How does an antibody hold on to a surface where acidic and basic side chains crowd around small nonpolar patches? Charged groups are costly to pull out of water, and a side chain that attracts one neighbour may repel the next. That is the problem at this largely helical site on a DUF4332 domain-containing protein from Actinomycetota.

The target sequence, possibly one domain of the protein: MPSIEAIEDIGSRHQARLKAADLGSCQNLLTAGATRRGRRVISETVGVAESRVLEWVNKADLMRIRGVSTQYSALLEAVGVDSIRKLRRSRLAQLHQALLDANDSRRNPLVQRLPSHGQIKGWIGQAKRLPQLVK

The starting antibody Fv: VH: EVQLVESGGGLVQPGGSLKLSCAASGFIFSLYFMNWVRQAPGKGLEWVARINNPGIGSDTYYADSVKDRFTISRDDSKNTAYLQMNNLKTEDTAVYYCARKEPRRFSGFDYWGQGTLVTVSS VL: QTVVTQEPSLTVSPGGTVTLTCGSSTGAIADGEPANWVQQKPGQAPRGLIGSDDERLSGTPARFSGSLLGGKAALTLSGVQPEDEAEYYCLLLSETYAVFGGGTKLTVL

This is the structural model for those sequences.
């Protein structure tokens, strides 16, 4: 799993505070932030709302899926797929169309290359096999 | 421009039924959650129901006060959300608004309709 | 049964600053669940002001800001204008429900 620098919503000051607390990897952030109590500790340590911590943790969780980059994670979030649980429940054709519409509706697209049906099918399959971590 | 237009309100006796519509334009309807919110005369706002976008399965959620009596639905080919209201009671008397929400978990209700009045009276 | 609590009314002079607060009976707001803010001017439909604690929604003037203060959500209006006279609702959103507060009637005198 990548560095927390892959989560573009985390500003440089917050990154430094996370790194000082040994939360500089998406793996460590996900592990520490998987529970509400853990997210509260992170929130107090970094000085941000727990809702922001949960957003970061959910992006780290989605990156457990091979092929889901920062840009693809942002696109999934834009259509409401903000967790592994929601991704596992997604229907391929409906999700593909939603991702296309969300990216094409923007003046500045979130991704340069839309994911193929095969890529999205692979993501859903992985999500169904991965254990639910974030509570 | 984003527009939401509610319709289908009216006078109905207790025990009756009505179906409200919320016609949407100016945005890609299928990307958004849709909500119904009501306001009894002289009272505050009360959330009624939500339907998620079809990309994540169109799940529905209801306030306890209307559960099992009301059904939210959507027809994305017509850019319209619906609220089927059954077994109406006098306490259901309110202006009913539809409001859209981005699918991000904590986004607000950014655009609202002008409302449609439902009166439940003998 | 989540209850969202707001001041019933507040008064502010034009050009003044006022802060509206919002608390939850379950402690969800104190625990970091973000609040949203909705404005309803007399005789009008509601409009969204603030999402995700502090994100101004489309058309929200810069004089409105959202924050978390002492375990409560807060809406601060700086440089209040006469047209800000309205009722302001706090909204708590979750995965499966939404709850409005009772509303704060803001009077601008």
């Amino acid at each position: 799993m990548p560095s927390i620098e892959a989560i573009e919503d985390i500003g440089s000051r917050h990154q430094a505070r996370l790194k000082a607390a040994d939360l500089g990897s998406c793996q460590n952030l996900l592990t520490a932030g998987a529970t509400r109590r853990g997210r509260r500790v992170i929130s107090e340590t970094v000085g941000v709302a727990e809702s922001r911590v949960l957003e970061w943790v959910n992006k780290a969780d989605l990156m457990r899926i091979r092929g889901v980059s920062t840009q693809y994670s942002a696109l999934l979030e834009a259509v409401g797929v903000d967790s592994i649980r929601k991704l596992r429940r997604s229907r391929l054709a409906q999700l593909h169309q939603a991702l296309l519409d969300a990216n094409d509706s923007r003046r500045n697209p979130l991704v340069q290359r839309l994911p193929s049906h095969g890529q999205i099918k692979g993501w859903i399959g992985q999500a169904k096999r991965l254990p639910q971590l974030v509570k | 421009e984003v527009q939401l237009v509610e319709s289908g309100g009216g006078l109905v006796q207790p025990g009756g039924s009505l179906k409200l519509s919320c016609a949407a334009s100016g945005f890609i309807f299928s990307l958004y959650f849709m909500n119904w919110v009501r306001q009894a005369p002289g009272k505050g706002l009360e959330w009624v129901a939500r339907i998620n976008n079809p990309g994540i399965g169109s799940d529905t959620y209801y306030a306890d006060s209307v559960k099992d009596r009301f059904t939210i639905s959507r027809d994305d080919s017509k850019n319209t959300a619906y609220l089927q209201m059954n077994n109406l009671k006098t306490e259901d008397t309110a202006v009913y608004y539809c409001a859209r929400k981005e699918p991000r978990r904590f986004s607000g209700f950014d655009y609202w309709g002008q409302g449609t009045l439902v009166t439940v009276s003998s | 049964q989540t209850v969202v609590t707001q001041e019933p009314s507040l008064t502010v002079s034009p050009g003044g600053t006022v802060t509206l607060t919002c608390g939850s009976s379950t402690g969800a707001i104190a625990d970091g669940e973000p609040a949203n803010w909705v404005q309803q001017k007399p005789g009008q439909a509601p409009r969204g002001l603030i999402g995700s604690d502090d994100e101004r929604l489309s058309g929200t003037p810069a004089r409105f800001s959202g924050s978390l203060l002492g375990g409560k959500a807060a809406l601060t209006l700086s440089g209040v204008q006469p047209e800000d006279e309205a009722e302001y609702y706090c909204l708590l959103l979750s995965e499966t429900y939404a709850v409005f507060g009772g509303g704060t009637k803001l009077t601008v005198l």

All the structures and binding outcomes here come from computation, and none has been measured. Binder residues carry the label VH or VL, while unlabelled residues belong to the target. Numbering runs sequentially along each chain. Each design is built on and compared with the current lead, initially the starting Fv.

## VH position 56

What happens when VH I56N puts an amide in place of a nonpolar side chain in CDR-H2? Computed binding goes down sharply. VH Ile56 rests against Gly80, and losing that packing may be the cost in this setting. The variant has no reliable predicted pose, however, so its contacts cannot tell us. We keep the starting Fv.

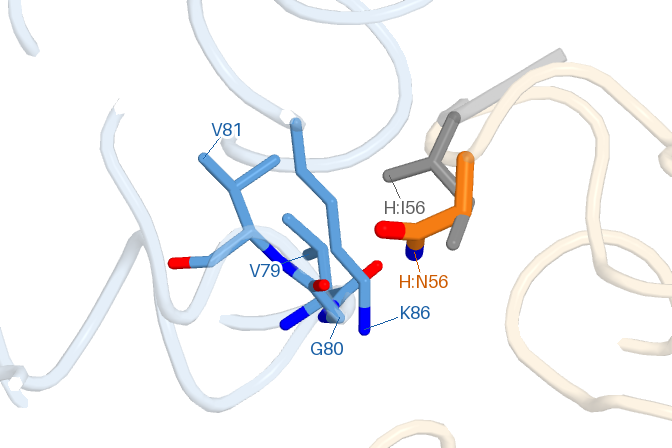
VH I56N is laid onto the starting pose near Val79, Gly80, Val81 and Lys86, with the old side chain gray, the new one orange and target residues blue. Dashes in these pictures mark polar contacts in a single prediction; a bond that most other predictions lack is treated as absent in the text.

## VH position 55

What does giving the neighbouring glycine a side chain, through VH G55V, do? The modelled interaction gets much stronger, and this design becomes the current lead. VH Gly55 only grazes Gln94, Leu95 and Ala98, and valine extends those light contacts to Val79 and Val81, a plausible match for a mostly nonpolar patch.

The pose also shifts. VH Phe106 gains packing against Glu55, and VL Asp31 forms a salt bridge with Arg39, although it also approaches the like-charged Glu50. Some of the benefit may therefore arise far from the valine.

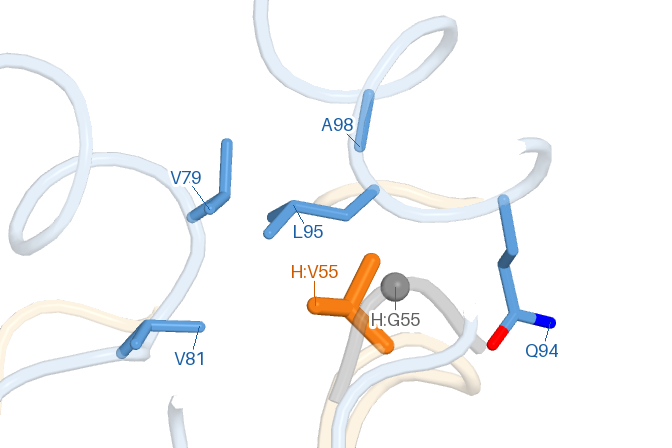
VH G55V is shown with Val79, Val81, Gln94, Leu95 and Ala98.

## Charge at VL position 95

How does a charge reversal in CDR-L3, VL E95R, fare? Computed binding goes down, so glutamate stays. VL Glu95 sits near the acidic Asp82 but forms a salt bridge with Lys86, whereas arginine finds no lasting partner. VL Asp31 also loses Arg39 and Glu50, and VL Asp53 loses its hydrogen bond to Ser51. Any relief of repulsion from Asp82 seems too small to cover these losses.

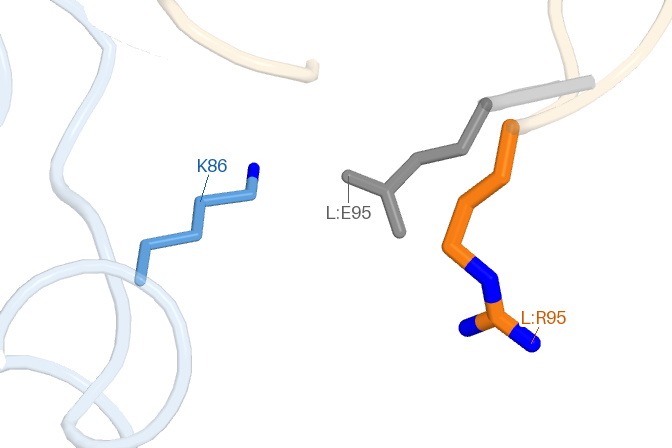
VL E95R is shown beside Lys86.

## Length at VL position 95

What if VL E95D keeps the charge but shortens the side chain? The modelled interaction gets weaker, and the current lead stands. The salt bridge to Lys86 dwindles to a glancing contact. Aspartate is one methylene shorter, which suggests that this position needs reach as well as negative charge.

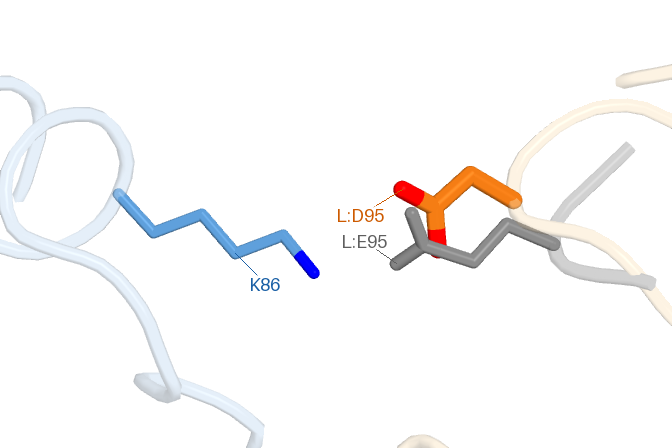
VL E95D is shown beside Lys86.

## The two CDR1 loops

What comes of two conservative substitutions, VH L31M/VL I29L? Computed binding falls steeply, and neither is kept. VH Leu31 lies against Ala98, Asp101 and Ala102, and methionine retains only the last two. VL Ile29 brushes Arg36, while leucine there makes no consistent contact.

The links from VL Asp31 to Arg39 and Glu50, and from VL Asp53 to Ser51, disappear too. Shape appears to matter even among nonpolar residues, but we cannot divide the blame between the substitutions.

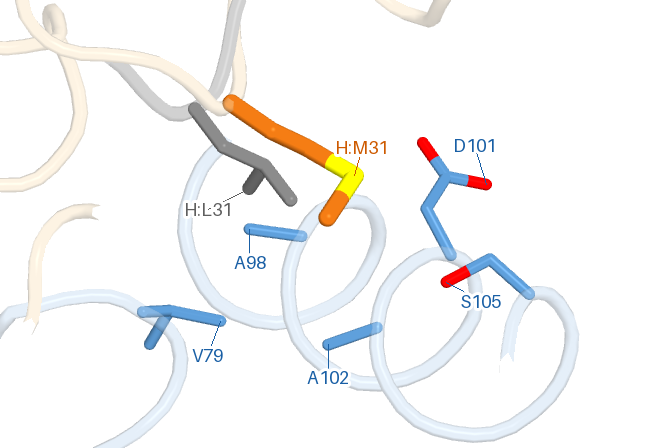
VH L31M is shown with Val79, Ala98, Asp101, Ala102 and Ser105.

## Polarity at VH position 55

How does a polar side chain of similar size compare, in VH V55N? It makes the modelled interaction much weaker, so valine remains. In place of valine's light contacts, asparagine hydrogen-bonds to the Val79 backbone and packs against Ala98.

The pose moves, bringing VH Arg104 onto Glu77 and both VH Phe106 and VL Pro34 onto Arg52. Meanwhile VH Phe106 leaves Leu54, and VL Asp31 leaves Arg39 and Glu50. The added hydrogen bond apparently cannot pay for this rearrangement.

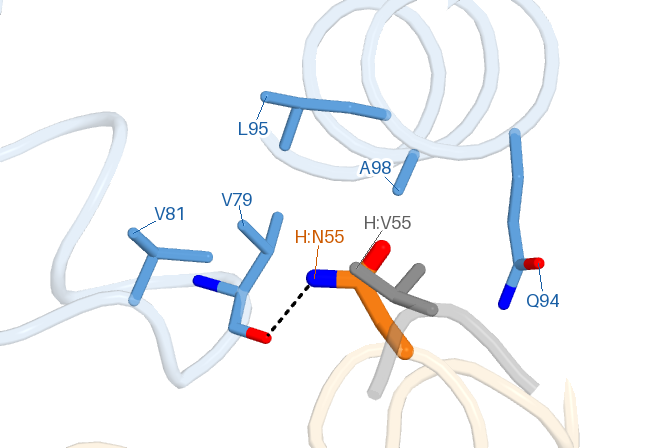
VH V55N is shown among Val79, Val81, Gln94, Leu95 and Ala98.

## Aspartates in CDR-H3

Which way does VH E102D/F106D move the prediction? Computed binding goes far down, and the pair is dropped. VH Glu102 has no stable target contact, but VH Phe106 lies across Ser51, Leu54 and Glu55. Replacing that ring with an acid could remove packing and repel Glu55. Still, the variant yields no trustworthy pose, and neither substitution is tested alone.

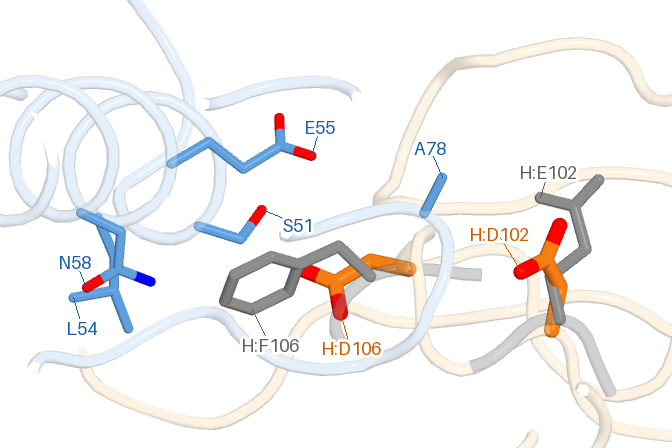
VH E102D/F106D is laid onto the current lead's pose near Ser51, Leu54, Glu55, Asn58 and Ala78.

## VL position 34

What follows when VL P34S replaces a proline in CDR-L1? Computed binding goes up, and serine joins the current lead. VL Pro34 only skims Ser51, and serine has no persistent contact, so local contacts do not explain the gain.

Elsewhere, VH Val55 gains a backbone-to-backbone hydrogen bond with Arg91, and VH Ile56 meets Arg89. VH Arg104 nears the like-charged Arg52, and VH Phe106 loses Leu54. Perhaps a less constrained loop lets the Fv settle differently.

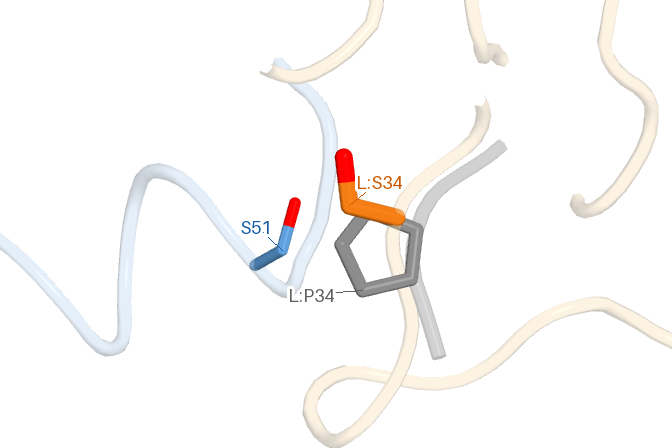
VL P34S is shown beside Ser51.

## VH position 59

What is the effect of neutralising an acid with VH D59N? Computed binding is essentially unchanged, and the current lead keeps its aspartate. The salt bridge from VH Asp59 to Arg89 vanishes, with no steady contact from asparagine. VH Ile56 trades Lys86 for Gly80 and Val81, while VH Val55 loses Arg91 and Leu95. Either these changes offset one another or the bridge contributes little.

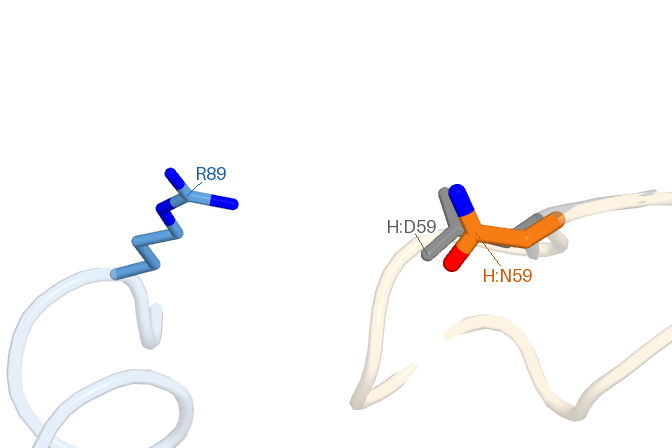
VH D59N is shown beside Arg89.

## VH positions 28 and 103

How does the site respond to two aromatic rings, VH I28F/P103Y? The modelled interaction weakens greatly, so neither carries forward. In the current lead, VH Ile28 contacts Asp101 and VH Pro103 sits against Val79. Larger rings may crowd these spots, but without a dependable pose we cannot locate the trouble.

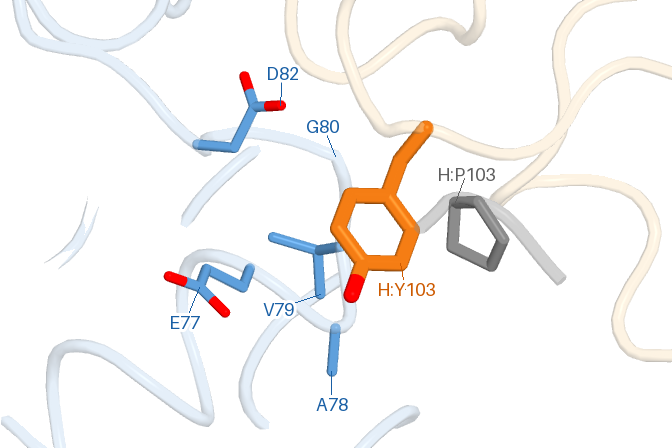
VH P103Y is shown with Glu77, Ala78, Val79, Gly80 and Asp82.

## VH position 105

And if VH R105Y exchanges a positive charge for a ring? The result is a large drop in computed binding, and arginine stays. VH Arg105 packs against Asp82 and forms a salt bridge with it, despite the nearby Lys86. Tyrosine makes a backbone hydrogen bond to Asp82, hydrogen-bonds to Arg85 and leans on Lys86, while VL Glu95 switches its bridge from Lys86 to Arg85. These contacts seem a poor replacement for the charge pair with Asp82.

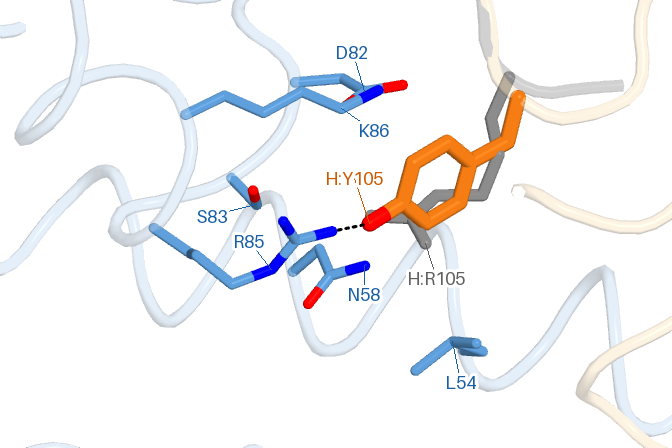
VH R105Y is shown with Leu54, Asn58, Asp82, Ser83, Arg85 and Lys86.

## VH position 103 alone

What does a single aromatic substitution, VH P103F, do? The modelled interaction becomes far weaker, and we retain proline. Phenylalanine contacts Glu77, Ala78 and Gly80 in place of Val79. VH Leu31 moves from Asp101 to Val79, VH Arg104 loses Glu77, and VH Arg105 approaches the like-charged Arg85. Proline's compactness or its hold on loop shape probably matters, which would also fit the design with tyrosine here.

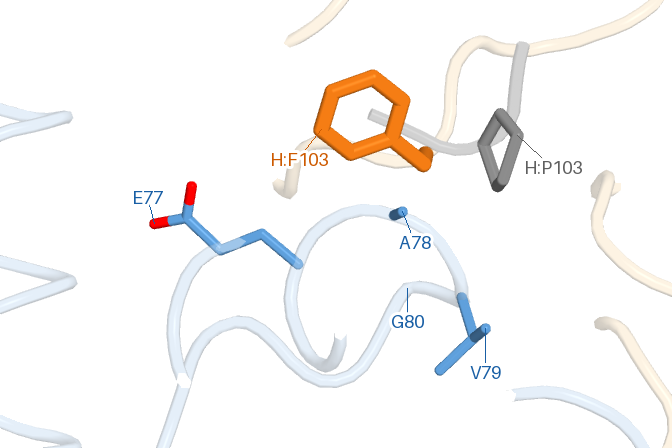
VH P103F is shown with Glu77, Ala78, Val79 and Gly80.

## The two CDR2 loops

What should we expect from VH I56N/VL D53M? Computed binding goes up, and both substitutions enter the current lead. VH Ile56, by now lying against Lys86, Arg89 and Ser90, gives way to an asparagine that hydrogen-bonds to the Val79 backbone. VL Met53 exchanges aspartate's hydrogen bond to Ser51 for nonpolar contact with Ala49. VH Val55 loses its bond to Arg91 but settles against Ala98, and VH Phe106 regains Leu54.

Recall that VH I56N alone sharply lowers computed binding in the starting Fv. The intervening substitutions may have positioned the loop to use an amide, or methionine may outweigh a continuing cost. This pair cannot distinguish the two readings.

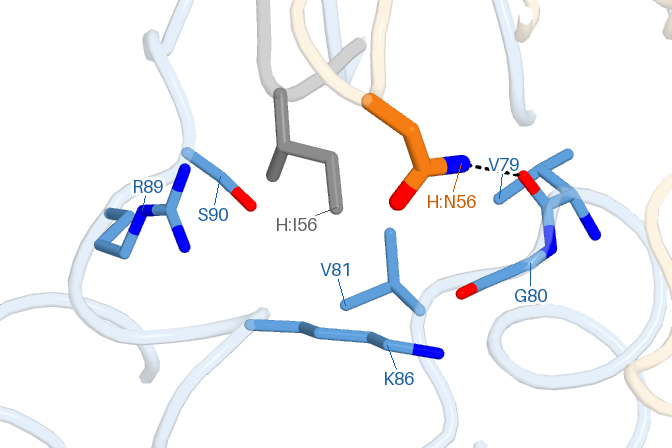
VH I56N is shown with Val79, Gly80, Val81, Lys86, Arg89 and Ser90.

## VH positions 54 and 105

Where does VH P54H/R105K take us? The modelled interaction gets weaker, and the pair is set aside. Histidine packs against and hydrogen-bonds to Gln94, which VH Pro54 hardly reaches. Lysine keeps the charge of VH Arg105 but loses its salt bridge, only brushing Asp82 and Leu54.

New packing appears at Ser105, Gly80 and Arg52, yet VH Val55 loses Leu95 and Ala98, and VH Phe106 loses Leu54. The missing bridge is a reasonable suspect, though replacing the proline could also contribute.

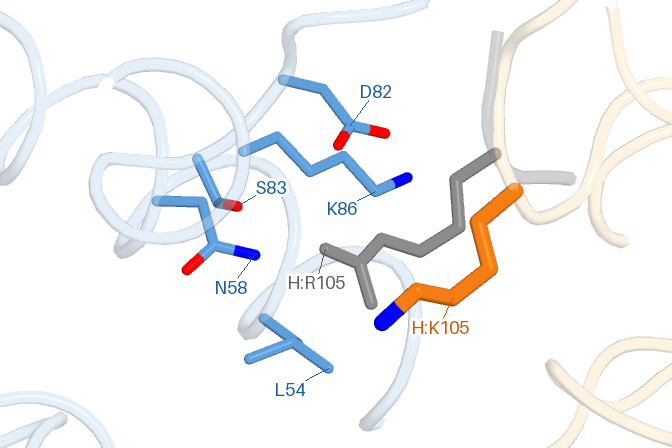
VH R105K is shown with Leu54, Asn58, Asp82, Ser83 and Lys86.

## What the target wants

The best design overall carries VH G55V/I56N and VL P34S/D53M. Its predicted interface is confident, and its computed binding is far stronger than that of the starting Fv.

Its sequence: VH: EVQLVESGGGLVQPGGSLKLSCAASGFIFSLYFMNWVRQAPGKGLEWVARINNPVNGSDTYYADSVKDRFTISRDDSKNTAYLQMNNLKTEDTAVYYCARKEPRRFSGFDYWGQGTLVTVSS VL: QTVVTQEPSLTVSPGGTVTLTCGSSTGAIADGESANWVQQKPGQAPRGLIGSMDERLSGTPARFSGSLLGGKAALTLSGVQPEDEAEYYCLLLSETYAVFGGGTKLTVL

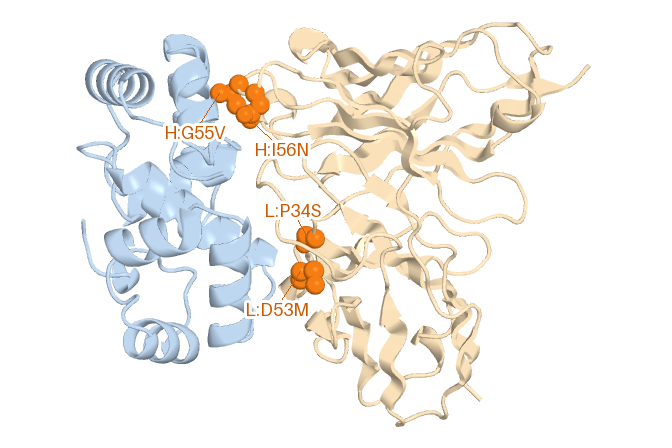
The final complex shows the target in pale blue and the binder in pale orange, with side chains that differ from the start as orange spheres.

The predictions favor closely fitted nonpolar side chains: VH Val55 against Leu95 and Ala98, VH Leu31 against Ala98 and Ala102, VH Pro103 against Val79, and VH Phe106 across Leu54. The amides of VH Asn53 and VH Asn56 meet the Val79 backbone, although the latter is favored only in a design that also places VL Met53 against Ala49. At VL position 34, serine is preferred to proline, apparently indirectly.

They also favor charges long enough to reach their partners, especially VH Arg105 with Asp82 and VL Glu95 with Lys86. VL Asp31 pairs with Arg39, VH Arg104 with Glu55, and both VL Asp54 and VL Glu55 with Arg52, though no design tests these residues directly. The charge at VH position 59 seems dispensable.

The predictions argue against aromatic bulk at VH position 103, asparagine at VH position 55, replacing VH Arg105, and shortening or reversing the charged side chain of VL Glu95. On this target, a new local contact has to be weighed against what moves elsewhere in the interface.